# A nanobody against a DUF1801 domain-containing protein

Target, a DUF1801 domain-containing protein from a Candidatus Poseidoniales archaeon: MVGRSPDCATVERMVHADRRPRRVMANLKKVQSGESIDEWMDRIPQPQQASLRWLRSLLHGVEGLHETVKWAHPCYAYNGLDLFSLTWSKGHVNLQLWKGIHLENPFGVVEGTGKEARHIKVKNGQPRPEEAVITAIGSTVAMVDSGEA

Starting nanobody (both chains are numbered sequentially, with no antibody numbering scheme): QVQLVESGGSLVQPGGSLRLSCAASGRTSVIPAIGWFRQAPGKEREFVAAIKLKSGTTNYADSAKGRFTLSRDNTKNTVYLQMNSLKPDDTAVYYCAASPIRIKGLDEEFFLYWGQGTQVTVSS

Backbone model:
């Protein structure tokens, strides 16, 4: 149970586990100290949990990606380079694309204004941008293999 | 971005052989894997075989092992499925599919681009 992210609405200030509760209530969108990614995933509300499990299943299917926790989120590295991470908000989840500036955006769903990082939102209650997500993952790995990113 | 064109589907007798082809065109440099799936009437589409285009590594469904062989011609961006010892249970529409992801597994969800399908009928 429970903080707020700059990316919008957050889980309501949570019911308390210190039999009463408050500290900590660390930002619940983040992986907590000592918490596995599986434990983090299990406590995420629906429909965000289903969307994150879908994104995670795609990332687990990619040869050569290594899953760890970095910056308090699941992070996916390839040949020592951090390429993707998973985050969530009240209204959506994000596939973070740390090399996203280099991607073509043929489906119009790659967003963000960072120096290199972009993201794709998977919005609650909306059709999943499946083709865009799969294309972005594949293009990112291909760019690293070719040395273009 | 990637176009797949299947050919080779036909009517054949049990015990016969048939060779399917899948020609890929377009942005093929982002396609690390090509696979074959099939769908028999009234059944869900199922995986048959896949090949990783750089390594040549192949994977086969249990129903295909020992009878079907994938090969490739990288100079033509073409993958072939040689099907031997065909049985009536092999009757299906066969689909070529391509993945923009270098995949570990065989799950259909990773195959983004699909051909139109070619009919294989094994009947006496």
């Amino acid at each position: 149970m429970v903080g707020r992210s700059p990316d919008c609405a957050t889980v309501e200030r949570m019911v308390h586990a210190d039999r009463r509760p408050r500290r900590v209530m660390a930002n619940l969108k983040k992986v907590q100290s000592g918490e596995s990614i599986d434990e983090w995933m299990d406590r995420i509300p629906q429909p965000q949990q289903a969307s994150l499990r879908w994104l995670r299943s795609l990332l687990h299917g990619v040869e050569g990606l290594h899953e760890t926790v970095k910056w308090a989120h699941p992070c996916y590295a390839y040949n020592g380079l951090d390429l993707f991470s998973l985050t969530w908000s009240k209204g959506h989840v994000n596939l973070q694309l740390w090399k996203g500036i280099h991607l073509e955006n043929p489906f119009g769903v790659v967003e963000g204004t960072g120096k290199e990082a972009r993201h794709i939102k998977v919005k609650n209650g909306q059709p999943r941008p499946e083709e865009a997500v799969i294309t972005a993952i594949g293009s990112t790995v291909a760019m690293v293999d070719s040395g273009e990113a | 971005q990637v176009q797949l064109v299947e050919s080779g589907g036909s009517l054949v007798q049990p015990g016969g052989s048939l060779r399917l082809s899948c020609a890929a065109s377009g942005r093929t440099s982002v396609i690390p894997a090509i696979g074959w799936f099939r769908q028999a009437p009234g059944k869900e589409r199922e995986f048959v075989a896949a090949i990783k285009l750089k390594s040549g590594t192949t994977n086969y469904a249990d129903s295909a092992k020992g009878r079907f062989t994938l090969s490739r011609d990288n100079t033509k961006n073409t993958v072939y499925l040689q099907m031997n010892s065909l049985k009536p249970d092999d009757t299906a529409v066969y689909y070529c599919a391509a993945s923009p992801i270098r995949i570990k597994g065989l799950d259909e969800e990773f195959f983004l681009y699909w051909g139109q399908g070619t009919q294989v009928t094994v009947s006496s």

All structures and binding outcomes here were computed, not measured.

## CDR3 and the target's helices

Trial 1. Binding to the target under F110Y was predicted to be roughly preserved. The binder's Phe110, in CDR3, lay against the target's Leu58 and Gly61. Tyrosine kept both contacts and added a hydrogen bond to the backbone of target Ser57. The shared aromatic ring apparently mattered more than the hydroxyl, and the starting design remained the running best.

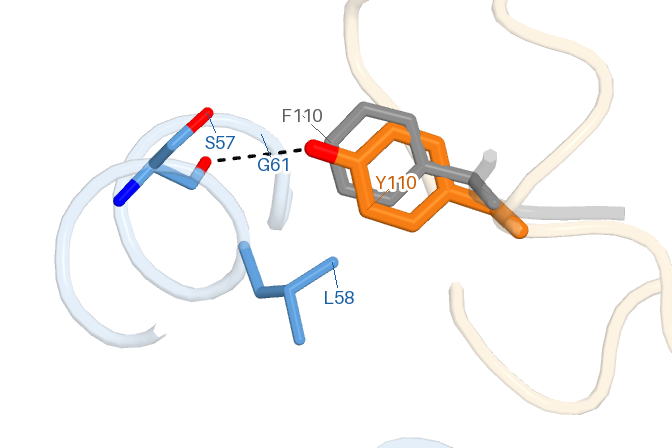
F110Y beside target Ser57, Leu58 and Gly61, with the old side chain in gray, the new one in orange and the target's residues in blue. The close-ups each come from a single predicted structure, whose polar contacts are dashed; some don't hold up in repeat predictions, and the text doesn't count them.

Trial 2. When the binder underwent I101M+K104D+F110Y+Y113L, its complex was predicted to form far less readily, and the set was dropped. Binder Ile101 had rested on target Val62, Ile134 and Ile137, Lys104 had lain along the target's His60 to Glu63, and Tyr113 had only grazed the target. No reliable pose emerged for the variant. Aspartate near target Glu63 may have been repelled, but the individual effects could not be separated.

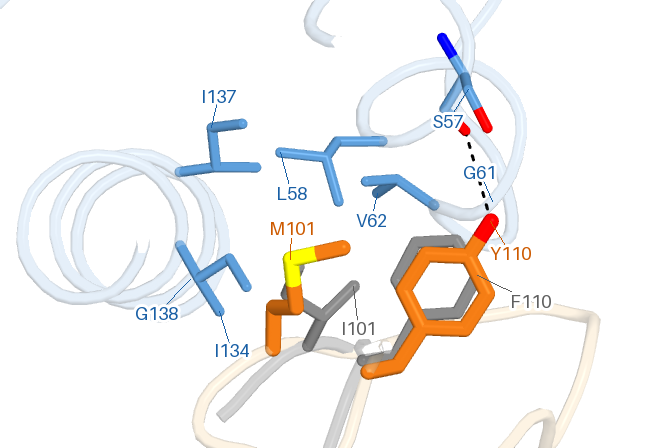
The I101M and F110Y substitutions, with target Leu58, Gly61, Val62, Ile134 and Ile137.

Trial 3. With R102N, the binder was predicted to grip the target about as well, and the substitution was not kept. Binder Arg102 made a backbone-to-backbone hydrogen bond with target Glu63, packed against that residue, hydrogen-bonded to target Tyr78 and formed a salt bridge with target Asp145. Asparagine retained only the backbone bond, suggesting that the arginine's long reach was dispensable in this design.

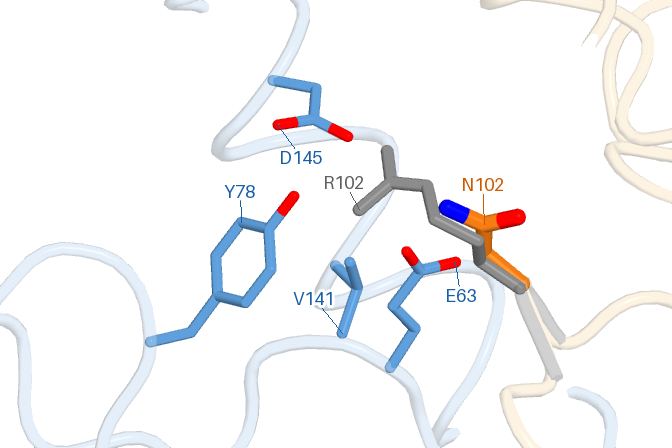
R102N with target Glu63, Tyr78, Val141 and Asp145.

Trial 4. After F110E, the predicted affinity was much lower, and the binder kept Phe110. The variant could not be placed on the target with confidence. Glycine has no side chain, so target Gly61 leaves a flat spot beside Leu58 that a ring can cover. A charged, water-seeking carboxylate was probably a poor replacement there.

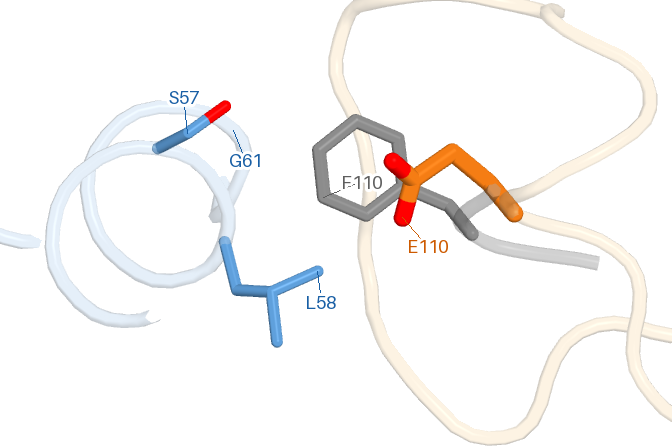
F110E with target Ser57, Leu58 and Gly61.

Trial 5. Binding under I101V was predicted to be greatly improved, and this variant became the running best. Valine, one carbon smaller than isoleucine, still touched target Val62 and Ile134 but no longer reached Ile137. Elsewhere, binder Lys104 gained packing against target His60, while binder Glu109 gained a hydrogen bond to target Trp54 and came close to the like-charged target Glu130. The smaller hydrophobic side chain may have let CDR3 settle more comfortably against the helices.

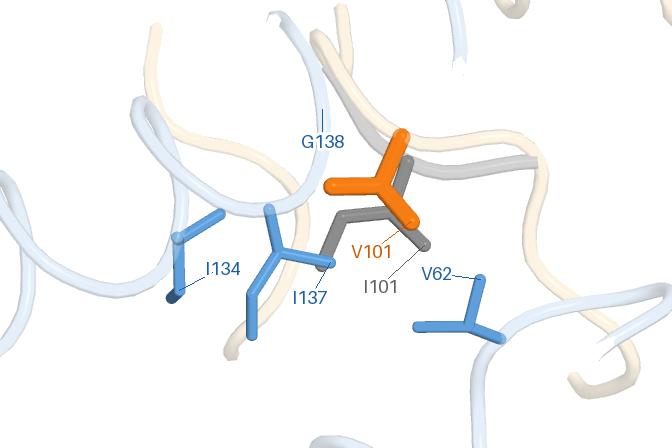
I101V with target Val62, Ile134, Ile137 and Gly138.

## CDR3 along the target's Gly61 to Glu63

Trial 6. If the binder underwent R102V, its complex was expected to form less readily, so Arg102 stayed. Valine kept the backbone bond to target Glu63 and packed against it, but lost the links to target Tyr78 and Asp145. Nearby, binder Val101 traded target Ile134 for Gly138, and binder Pro100 picked up target Thr135. Asparagine had lost the same polar links at no clear cost, though before I101V, so the trouble may have been valine's branched, nonpolar shape.

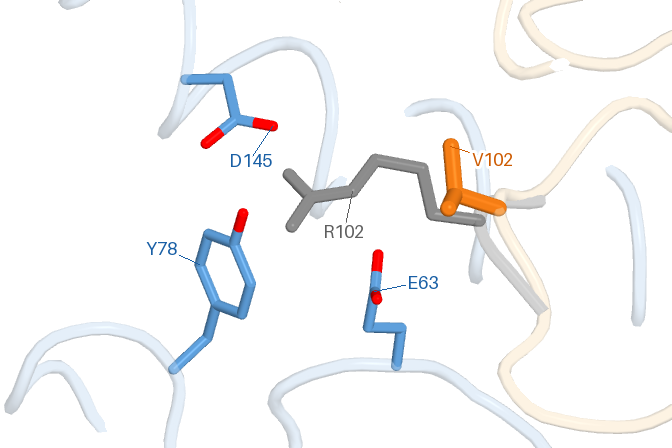
R102V with target Glu63, Tyr78 and Asp145.

Trial 7. With I103N, the modelled grip on the target was far worse, and the substitution was discarded. Both isoleucine and asparagine merely brushed target Gly61 and Glu63, and the only gain was binder Arg102 packing against Glu63. The contacts did not explain the loss. Ile103 may have supported the shape of CDR3, sitting between two residues that bonded to the target's backbone.

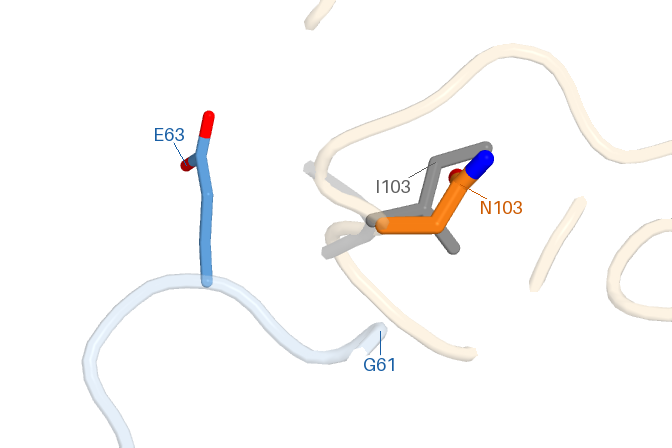
I103N with target Gly61 and Glu63.

Trial 8. After F110R, the computed affinity was much lower, leaving the running best unchanged. The ring on target Leu58 and Gly61 was gone, and no dependable pose was found. Since both charges had fared badly at this position while tyrosine was tolerated, the patch seemed to need an uncharged, probably aromatic, partner.

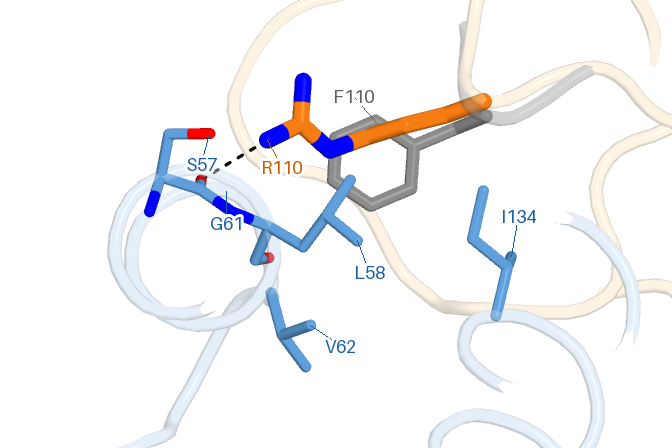
F110R with target Ser57, Leu58, Gly61, Val62 and Ile134.

Trial 9. Binding under K104R was predicted to be impaired, and lysine was retained. Binder Lys104 hydrogen-bonded to the backbone of target His60, paired backbones with Gly61 and packed along His60 to Glu63. Arginine kept the hydrogen bonds and added one to the backbone of target Val62, but lost the packing on His60. Its broad guanidinium group may have fitted this helix end less well than lysine's compact amine, despite the same charge and the extra bond.

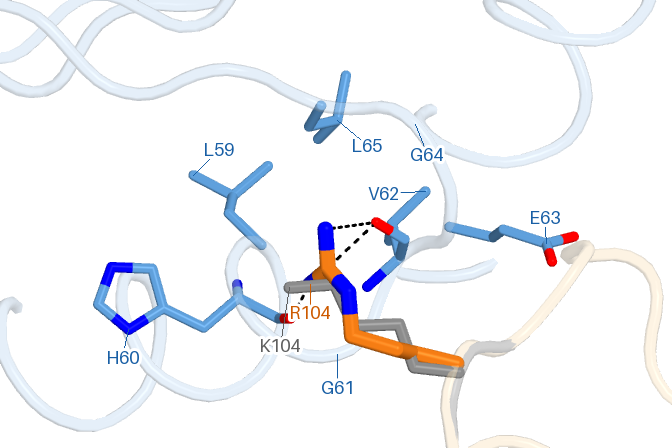
K104R with the target's Leu59 to Leu65, including His60, Gly61 and Val62.

## CDR1 and CDR3 on the target's loops and helices

Trial 10. When the binder underwent R27L+P100A+K104R+F110M, its complex was predicted to form much less readily, and none of these was kept. Binder Arg27, in CDR1, had formed a salt bridge with the target's Glu104, which leucine cannot do. Binder Pro100 had rested on target Ile134, and the ring at position 110 was also removed. K104R was already unfavorable alone, but with no trustworthy pose the larger loss could not be assigned.

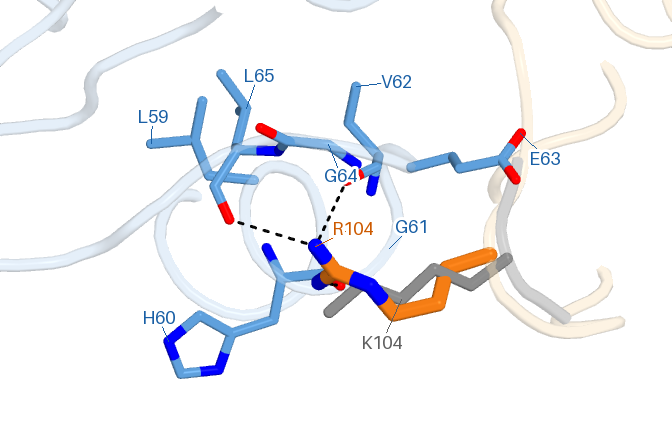
The K104R substitution from this set, with target His60, Gly61, Val62 and Glu63.

Trial 11. With R27K, the binder was expected to grip the target about the same, and Arg27 remained. Lysine preserved the salt bridge with target Glu104, so either positive side chain appeared to serve.

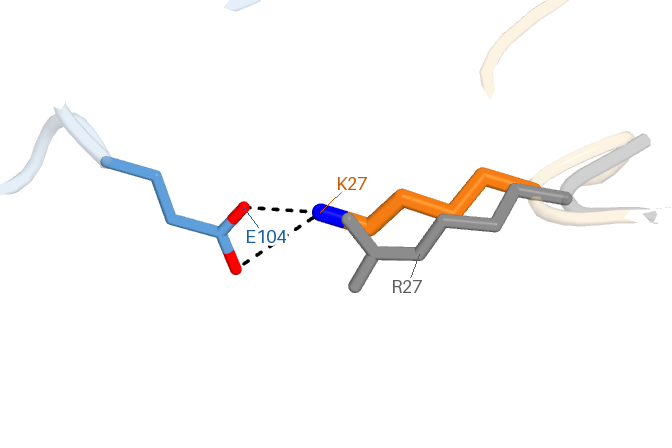
R27K with target Glu104.

Trial 12. After R27Y+R102T+E109S+F110H, the predicted affinity was far lower, and the set was rejected. It removed the binder charges that paired with target Glu104 and Asp145, shortened the side chain that reached target Trp54, and put a smaller, more polar ring at position 110. The variant's placement was too uncertain to read contacts from, and no single substitution could be blamed.

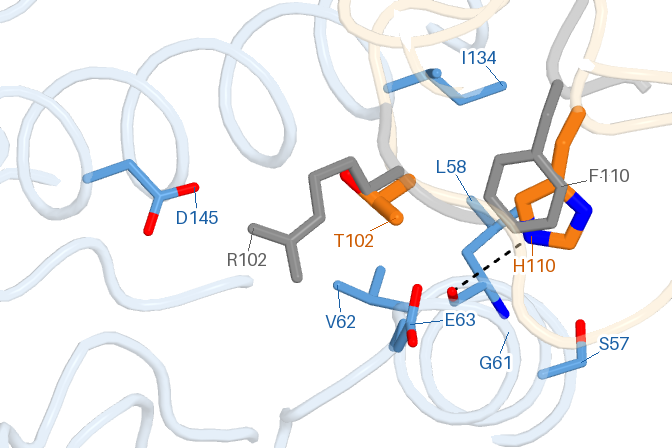
The R102T and F110H substitutions, with target Leu58, Gly61, Glu63 and Asp145.

Trial 13. Binding under S99T+G105E+E109V+F110Y was predicted to be improved, and all four were carried into the new running best. Neither Thr99 nor Glu105 of the binder made a steady target contact. Binder Val109 kept the packing on target Leu58, giving up both the hydrogen bond to Trp54 and the like-charge approach to Glu130. Binder Tyr110 covered target Leu58 and Gly61 and hydrogen-bonded to the Leu58 backbone, while binder Lys104 lost its packing on target His60. Relief of charge repulsion was a plausible contributor, but no variant isolated it, and F110Y alone had been neutral in the starting design.

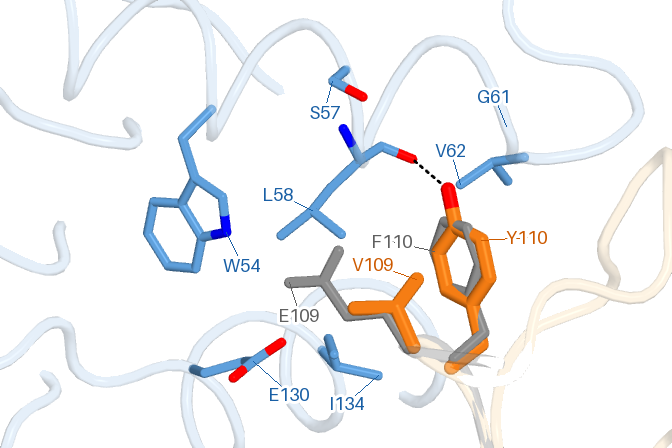
The F110Y and E109V substitutions, with target Trp54, Leu58, Gly61 and Glu130.

## The CDRs around the target's Glu63 and Ile134

Trial 14. If the binder underwent K52N+I103S+K104H+L112K, its complex was expected to form far less readily, and the running best stood. Binder Lys52, in CDR2, had only grazed target Glu63 in this design, whereas Leu112 had packed against target Glu131 and Ile134. The set brought a charge to that hydrophobic contact, made position 103 polar again and replaced the well-connected Lys104. Any of these could have contributed, and no convincing pose was available to distinguish them.

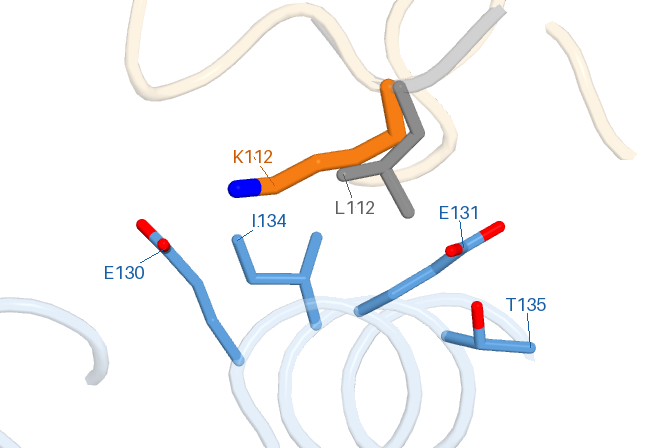
The L112K substitution laid onto the earlier design's pose, with target Glu130, Glu131, Ile134 and Thr135.

Trial 15. With R102V, now on the newer running best, the predicted grip was again worse, and arginine was kept. Valine held the backbone bond and packed on target Glu63 but lost target Tyr78 and Asp145. Binder Lys52 gained a salt bridge with target Glu63, and binder Val109 and Tyr110 gained packing on target Glu130 and Ile134, respectively. These gains did not compensate, reinforcing the inference that valine suited this polar site poorly.

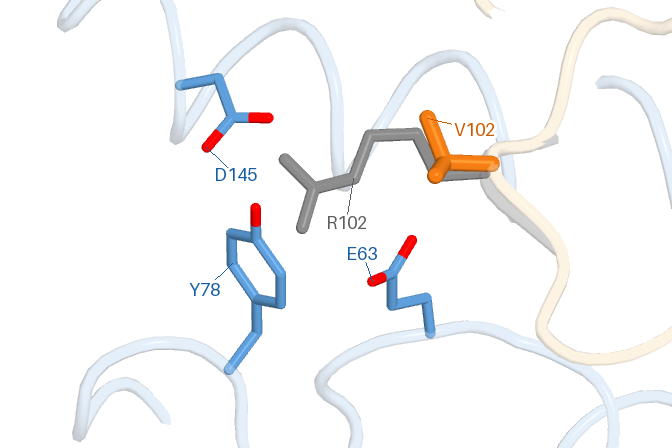
R102V in the newer design, with target Glu63, Tyr78 and Asp145.

Trial 16. After P100S, the modelled affinity was lower, so Pro100 stayed. Proline had packed against target Ile134, whereas serine only skimmed Gly138. Binder Val101 also lost Ile134, and binder Arg27 lost its salt bridge with target Glu104. Binder Lys52 and Arg102 gained contacts with target Glu63, and binder Lys104 with target His60. Proline probably supplied both a nonpolar surface and a rigid backbone that positioned Val101.

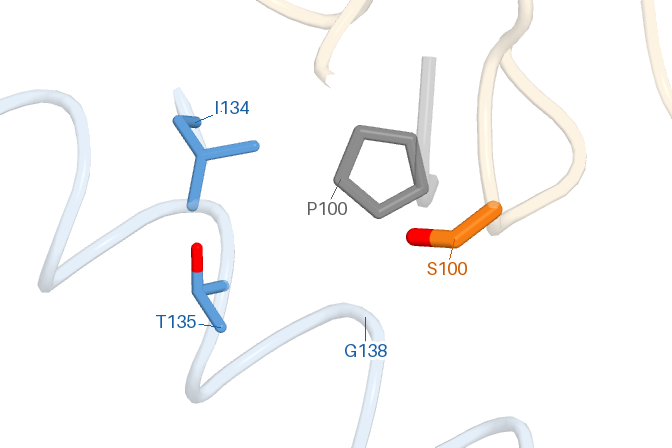
P100S with target Ile134, Thr135 and Gly138.

Trial 17. Binding under V30I was predicted to be largely preserved, and the substitution was not adopted. Binder Val30, in CDR1, scarcely touched target Ala142, and isoleucine made no lasting contact, consistent with a peripheral position. A salt bridge appeared between binder Lys52 and target Glu63 without evident benefit.

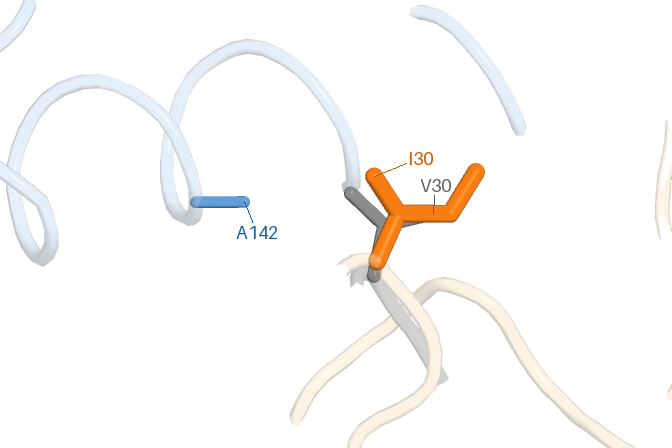
V30I with target Ala142.

Trial 18. When the binder underwent L106P, its complex was predicted to form more readily, and the variant became the running best. Neither leucine nor proline at this CDR3 position held a steady contact with the target. Binder Lys52 gained the salt bridge with target Glu63, but that had also appeared in variants that did not improve. Proline may instead have stiffened the loop in a shape suited to binding, which the contacts alone could not establish.

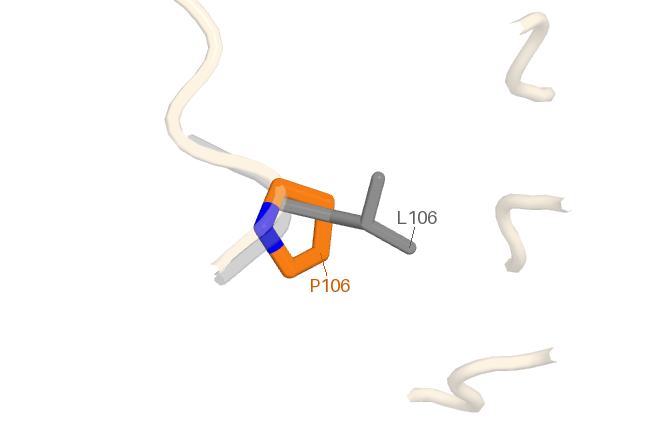
L106P, with no target residue close enough to be drawn.

## The interface as a whole

The best design overall carried S99T+I101V+G105E+L106P+E109V+F110Y. It was predicted to bind far better than the starting nanobody, with a confidently modelled interface.

Final sequence: QVQLVESGGSLVQPGGSLRLSCAASGRTSVIPAIGWFRQAPGKEREFVAAIKLKSGTTNYADSAKGRFTLSRDNTKNTVYLQMNSLKPDDTAVYYCAATPVRIKEPDEVYFLYWGQGTQVTVSS

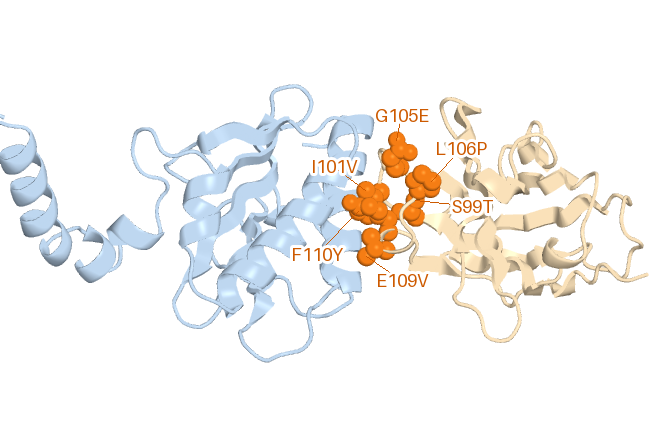
The whole final complex, with the target in pale blue, the binder in pale orange and the side chains that differ from the start as orange spheres.

The predictions favored a CDR3 that covered the target's hydrophobic helix surfaces with well-sized side chains. On the binder, that meant proline at 100 and leucine at 112 against target Ile134, valine in preference to isoleucine at 101 against Val62 and Ile134, and an aromatic ring at 110 over Leu58 and Gly61. Valine at 109, beside target Leu58, was favored only as part of a set.

At the polar edge, the predictions favored binder Lys104 along the target's His60 to Glu63, with positions 102 and 104 bonded to the target's backbone. Arginine at 102 also reached target Tyr78 and Asp145, although asparagine was tolerated in the starting design. Binder Lys52 paired with target Glu63 only in some models, and the salt bridge from binder Arg27 was absent from the final interface. Isoleucine at 103 and proline at 106 were favored despite little or no target contact, perhaps for loop shape.

The predictions argued against either charge at binder position 110, serine at 100, valine at 102, asparagine at 103 and arginine at 104.